Q: A loop histidine sits among the strand residues of this site on a Xanthomonas DUF2917 domain-containing protein. The binder is a nanobody, numbered sequentially rather than by an antibody scheme.

Target: MTVGDATAWRQSPLGSYRIEVTAWEARMSLWVDTPQIVDVRAGTVLLRFDNSCWSLETAHWHSDVALELTLRKYPGDHRPAQVVAMLNCRDRSAMVASSTVCTFAELEHTLDCFLSTGEPSPPR

Starting nanobody: QVQLVESGGGLVQAGGSLRLSCAASGSIFRISSMGWYRQAPGKQRELVAVILRGFVTDYADSVEGRSTISSDNAKNTVYLQLSSLKPEDTAVYYCNAVRGRRGRPGEYDHYWGQGTQVTVSS

Modelled complex:
């Protein structure tokens, strides 16, 4: 999120898309903010997570369709702790960790695979 | 910290084409996107085209179908090819780069070039 505009990230700059967050308490005041993306005009959900453990940490709109998300999977003991997904809301495609391209339908699986292959580094 | 140098602007006949270039230098390793904005006299600066890490391209409706943004990641340079130019495309065109802040996830700085004038005569 940009400094000084804490809520600007919820809607795309021209209003075509919206991020909706469902917050839930995992335990002991630990909150998960599970996101979904809505096409405003169609009234349809373009992206959702079946596993509510995926939490939105940050979002930045580069244009009305180009969205950069930083995501964390609760409980957050994975390495890396956060994963960046770059989204094209028009084409419903994403790029995970600047390397793997997938569709919105494949995004959750792709993120899960990324965490599996990025297993914790040796202790240091 | 990021320096942006635009080139390629000028005077062109309606129906003609121009290619704008923008080279980024300095602390460039966390640039998330580069793009082009324009500002005509008396108007607000508006997005023309953006490219996100070579993955997503997006265009303002007014130039869609008449413009192409591309990048040379090895040179950290982006190009905007404009064709079928119209007098209403006359503006100062600014290169923009968006860079993440070290240690501050989700916070970004915007960097701007000095602008290059594009003038389309009828």

How do they meet?

A: That histidine, target H62, touches binder S33 in CDR1, L52 in CDR2 and V98 in CDR3. All structures and binding outcomes here are computed predictions, not measurements.

Q: Binder I31, in CDR1, has no steady contact with the target. Is I31F a good idea or a bad one?

A: A good idea: predicted affinity rises, and this variant becomes the baseline. F31 makes no steady contact either, though binder L52 gains packing against target A66. The benefit may be indirect, perhaps through loop shape.

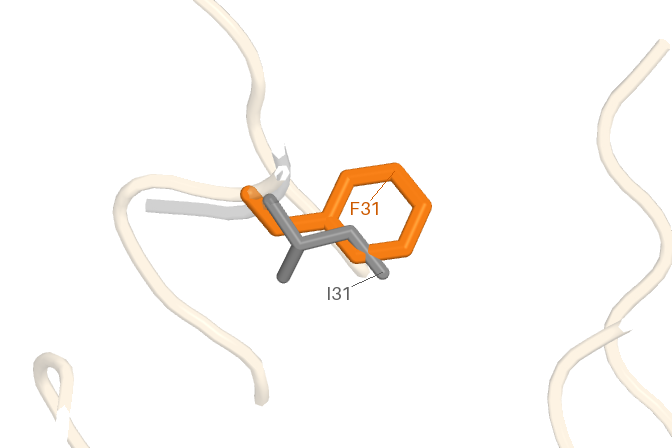
I31F, with the old side chain gray and the new one orange; target residues, blue in other close-ups, are too distant to draw. Only one of the repeated predictions is pictured each time, with dashes for its possible hydrogen bonds; some don't hold up in repeat predictions, and the text doesn't count them.

Q: Binder S32, next door, hydrogen-bonds to target E68. Would S32R help or hurt?

A: Hurt, by prediction. Arginine packs against E68 and forms a salt bridge, but binder R53, F55 and V98 lose their packing with target M86, V101 and H62, respectively. Accommodating the long side chain probably disturbs the wider interface.

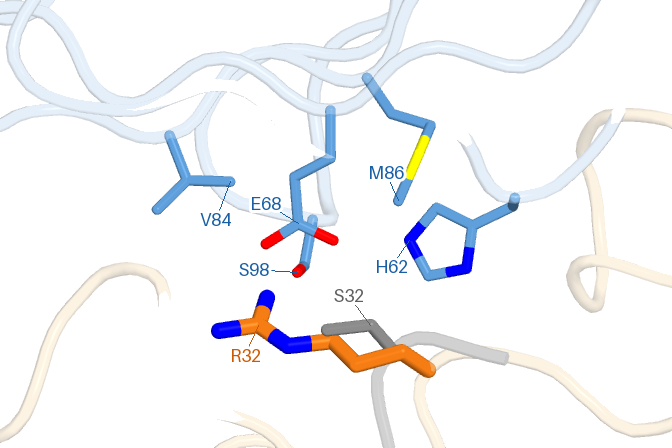
S32R, with target H62, E68 and M86.

Q: Binder Y108, in CDR3, lies against target H60 and E68 and hydrogen-bonds to T58. Would I regret ordering Y108Q?

A: Probably; modelled binding gets much worse. Glutamine keeps only the H60 contact. Binder V50 picks up target H62, but that apparently cannot replace the hold on those strand residues.

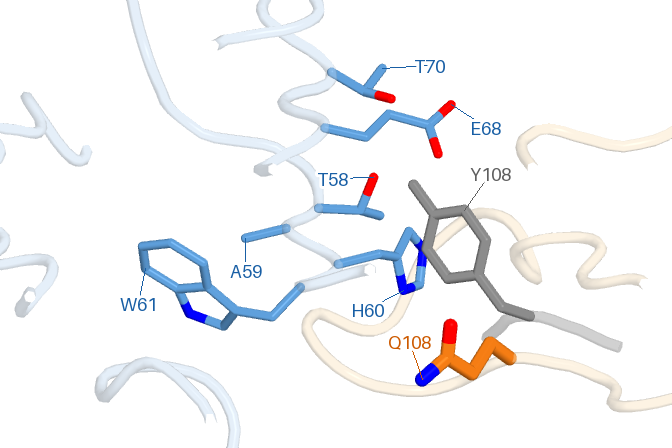
Y108Q, with target T58, H60 and E68.

Q: Does S32T, which adds a methyl to the serine bonded to target E68, bind more tightly than the baseline?

A: No, predicted binding is far weaker. Threonine rests against target H62 and loses the E68 bond. Its branch may turn the hydroxyl away.

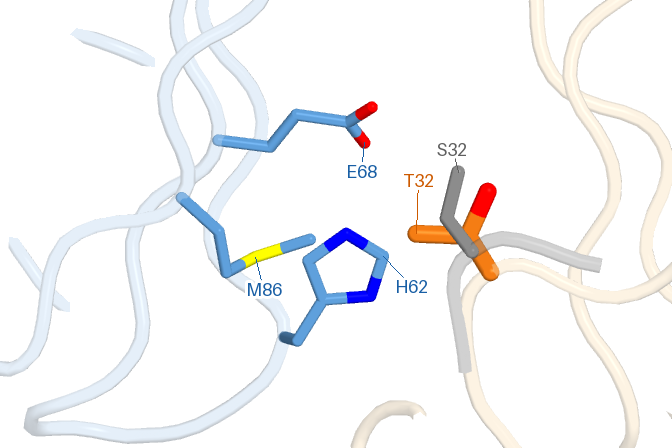
S32T, with target H62, E68 and M86.

Q: Binder V98 sits against target H60 and H62 in the baseline. V98L: good idea or bad?

A: Bad; predicted binding drops sharply. The variant cannot be placed reliably on the target, so crowding of the histidines by the longer leucine is only a guess.

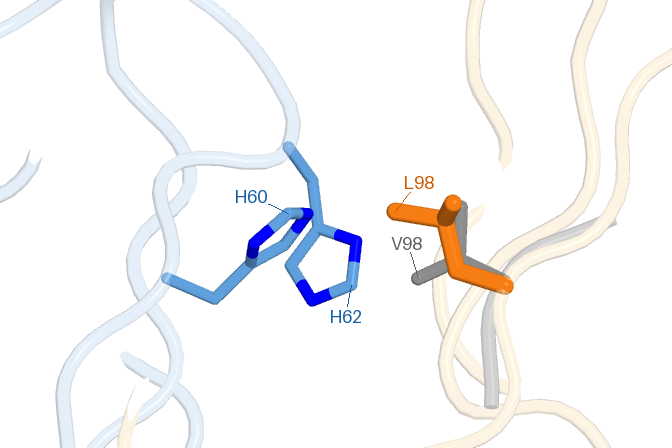
V98L laid onto the baseline pose, with target H60 and H62.

Q: Would S32G, removing the side chain that bonds to target E68, help or hurt?

A: It is predicted to hurt badly. The bond disappears, and glycine only grazes target M86. The missing hydroxyl, and possibly a looser loop, could account for it.

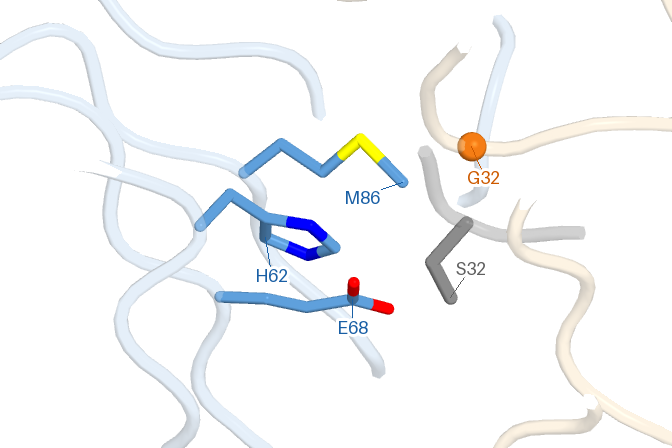
S32G, with target H62, E68 and M86.

Q: V98A shrinks the binder's valine against target H60 and H62. Is that an order I'd regret?

A: Probably; computed binding is much poorer. Alanine has no steady target contact, and binder S32 loses its bond to target E68, although binder Y108 now reaches H62. Alanine seems too small to fill the space.

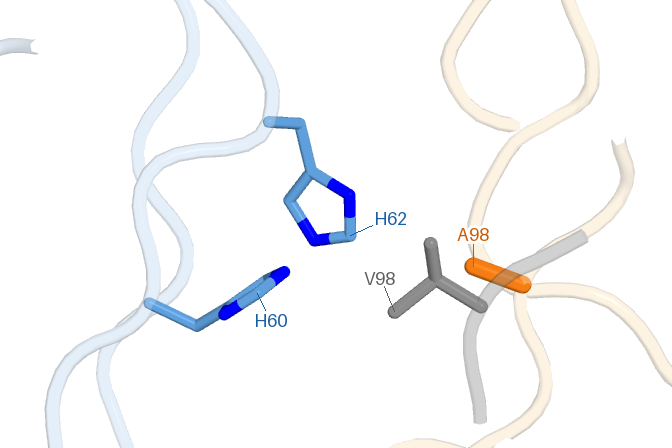
V98A, with target H60 and H62.

Q: V98T puts a side chain of valine's shape beside the same histidines. Does it bind more tightly than the baseline?

A: No, it is expected to bind far more weakly. Threonine just brushes target H62. Together with leucine and alanine, this suggests that the position needs both valine's size and its nonpolar surface.

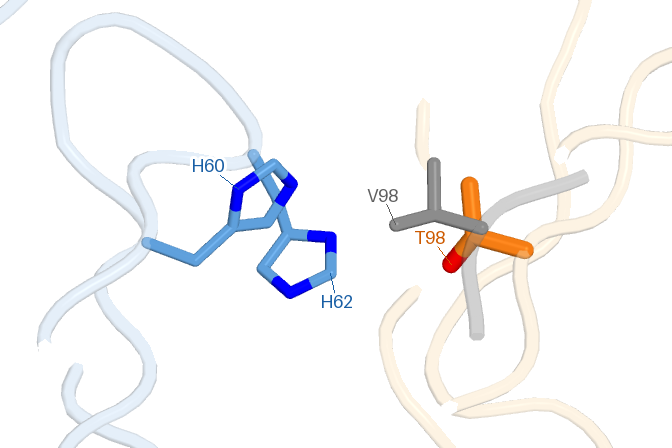
V98T, with target H60 and H62.

Q: Binder F55, in CDR2, covers target M86, L87, N88, S93, A94, M95 and V101. Is F55E a good idea?

A: A bad one; predicted affinity falls steeply, and no trustworthy pose emerges. A charged carboxylate is probably a poor replacement for an aromatic ring on this largely hydrophobic patch.

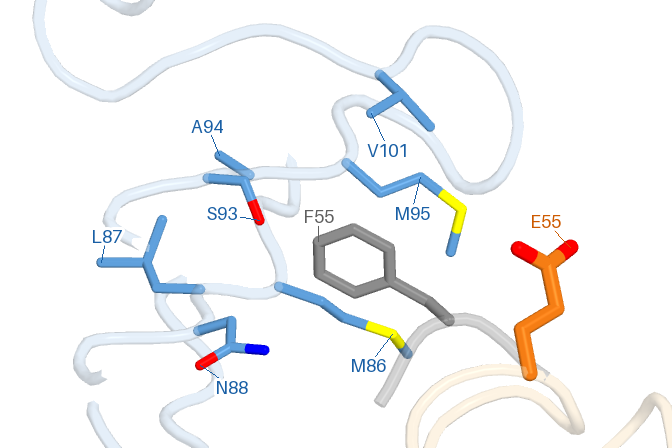
F55E laid onto the baseline pose, with target M86, N88, M95 and V101.

Q: Binder R53, also in CDR2, leans on target M86. Would R53Y help or hurt?

A: Hurt, in the prediction. Tyrosine gives up the M86 packing and only skims target M95. A rigid ring may fit here less easily than a flexible chain.

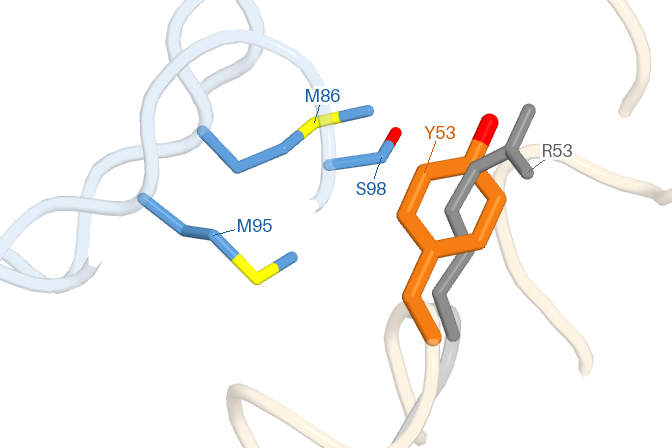
R53Y, with target M86, M95 and S98.

Q: S32N offers target E68 an amide in place of serine's hydroxyl. Would I regret that substitution?

A: Probably; predicted binding is much worse. Yet asparagine hydrogen-bonds to E68 and packs against it, so the contacts don't explain the loss.

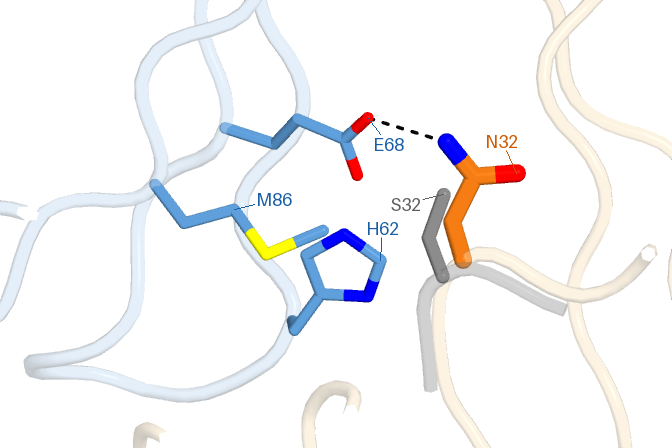
S32N, with target H62, E68 and M86.

Q: Binder D58, in CDR2, hydrogen-bonds to target S63, touches S63 and V65, and forms a salt bridge with R90. Does D58Y bind more tightly than the baseline?

A: No, modelled binding is far weaker, with no dependable pose. Tyrosine removes the negative charge and adds bulk, either of which could spoil the fit against these target loops.

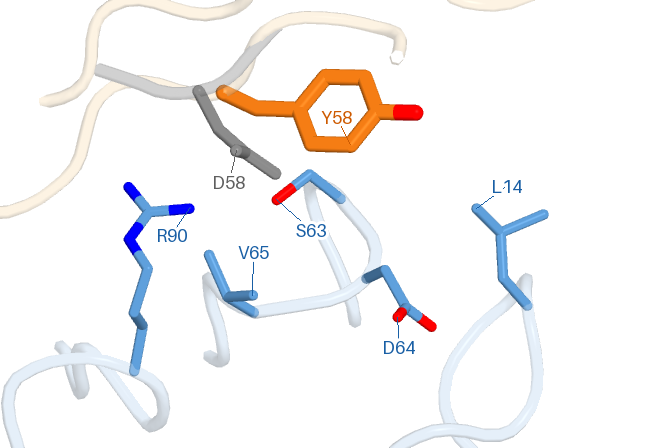
D58Y laid onto the baseline pose, with target S63, V65 and R90.

Q: Its CDR2 neighbour T57 makes a backbone hydrogen bond to target R90. T57V: good idea or bad?

A: Bad; predicted binding drops. Valine retains only a glancing contact with R90. A side chain can influence a backbone bond, and losing polarity here may shift the chain.

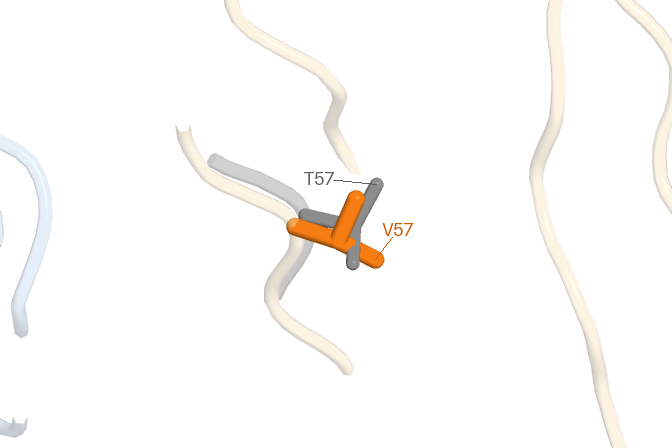
T57V, with no target residue near enough to draw.

Q: Would T57H, at that same backbone link to target R90, help or hurt?

A: Neither, really. Predicted binding holds steady, and the baseline keeps threonine. Histidine preserves the backbone bond, which may matter more than side-chain shape.

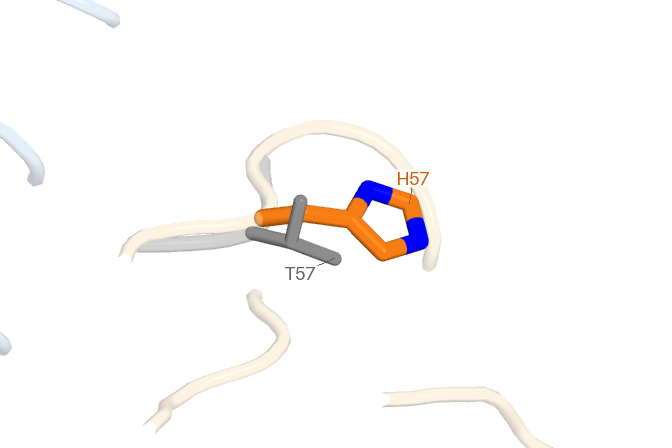
T57H, with no target residue near enough to draw.

Q: Y108R replaces the binder's tyrosine against target T58, H60 and E68. Would I regret ordering it?

A: Not really; computed binding is about unchanged, though tyrosine stays. Arginine loses the T58 bond but packs against H60 and forms a salt bridge with E68. Engaging both may be what separates it from glutamine.

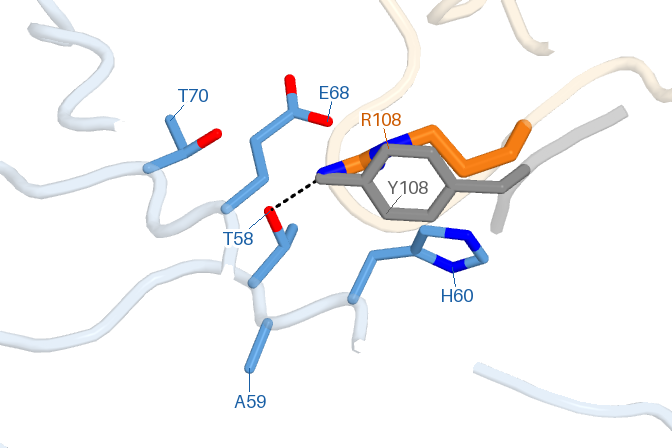
Y108R, with target T58, H60 and E68.

Q: R53G removes the binder side chain resting on target M86. Does this variant bind more tightly than the baseline?

A: Yes, it is predicted to, making I31F+R53G the baseline. Glycine only lightly touches target M86 and M95. Binder V56 gains packing with M86, and binder T57 a backbone bond to target N88, while binder F55 leaves target M86, N88 and S93. Glycine's small size and flexibility may let CDR2 resettle in a way that arginine and tyrosine do not.

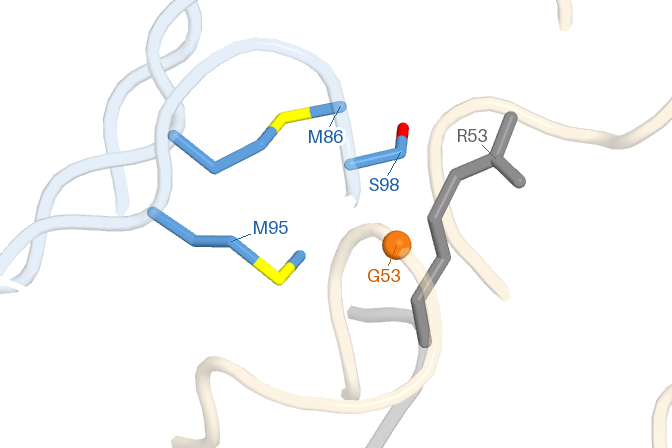
R53G, with target M86, M95 and S98.

Q: Binder S32 still hydrogen-bonds to target E68. On this baseline, is S32R a good idea or a bad one?

A: Bad; expected affinity falls a long way. Arginine forms the E68 salt bridge and packs against target H62 and E68, but binder V98 loses H62. Again, the new charge pair seems to come at the cost of existing packing.

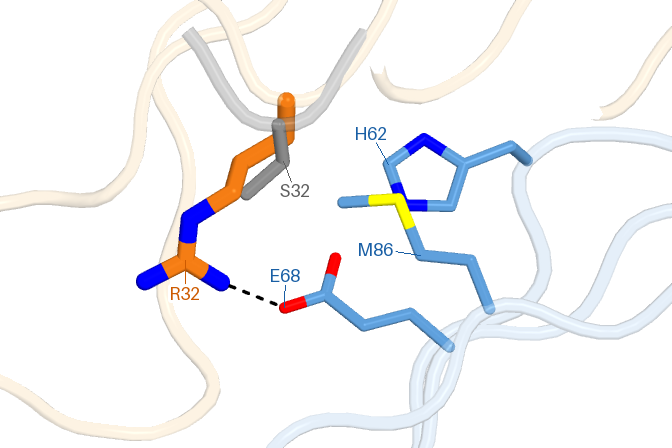
S32R on the I31F+R53G baseline, with target H62, E68 and M86.

Q: D58E lengthens the binder's acid at target S63, V65 and R90. Help or hurt?

A: Hurt, and severely, according to the prediction. There is no reliable pose to inspect. Since glutamate keeps the charge yet suffers as tyrosine does, aspartate's short reach probably matters.

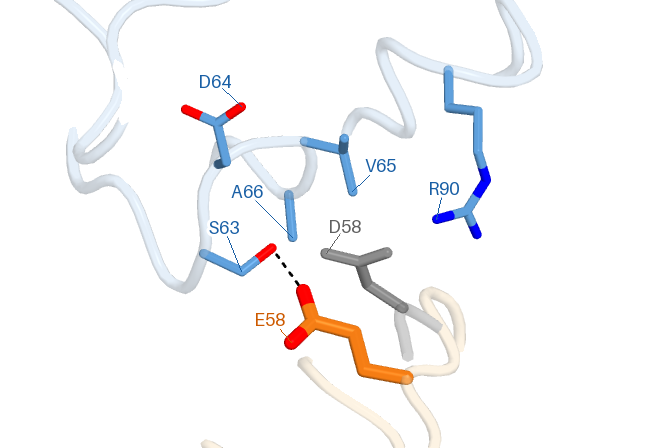
D58E laid onto the baseline pose, with target S63, V65 and R90.

Q: Which design comes out best overall?

A: I31F+R53G, which has a confidently modelled interface and is predicted to bind far better than the starting nanobody.

Its sequence: QVQLVESGGGLVQAGGSLRLSCAASGSIFRFSSMGWYRQAPGKQRELVAVILGGFVTDYADSVEGRSTISSDNAKNTVYLQLSSLKPEDTAVYYCNAVRGRRGRPGEYDHYWGQGTQVTVSS

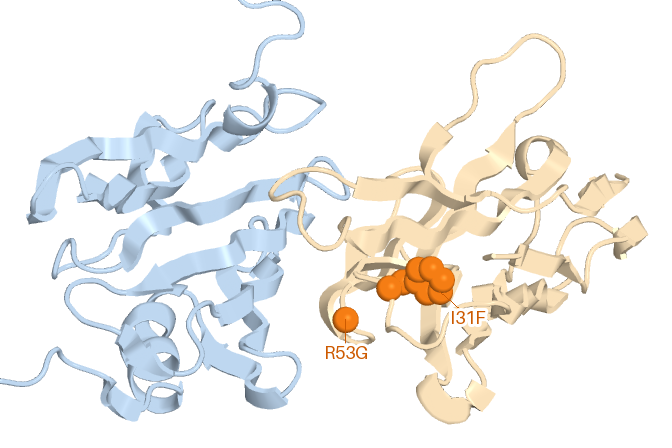
The final complex, with the target pale blue, the binder pale orange and the side chains changed by I31F+R53G as orange spheres.

Q: So what does this target want from a binder?

A: The predictions favor closely fitted side chains at binder S32, facing target E68; binder V98, against target H62; and binder D58, meeting target S63, V65 and R90. Even conservative substitutions there are costly. Binder position 108 appears to need a side chain that reaches both target H60 and E68, as tyrosine and arginine do. Binder S33, L47, L52 and V56 also line the interface, but their preferences are untested.

In CDR2, the predictions favor glycine at 53, hydrophobic F55 against target M95 and V101, and a polar residue at 57 that preserves backbone bonding. In CDR1, they favor phenylalanine at 31, despite its lack of steady target contact. They disfavor an acid at binder position 55, tyrosine at 53, valine at 57, and a salt bridge from 32 gained at the expense of packing elsewhere.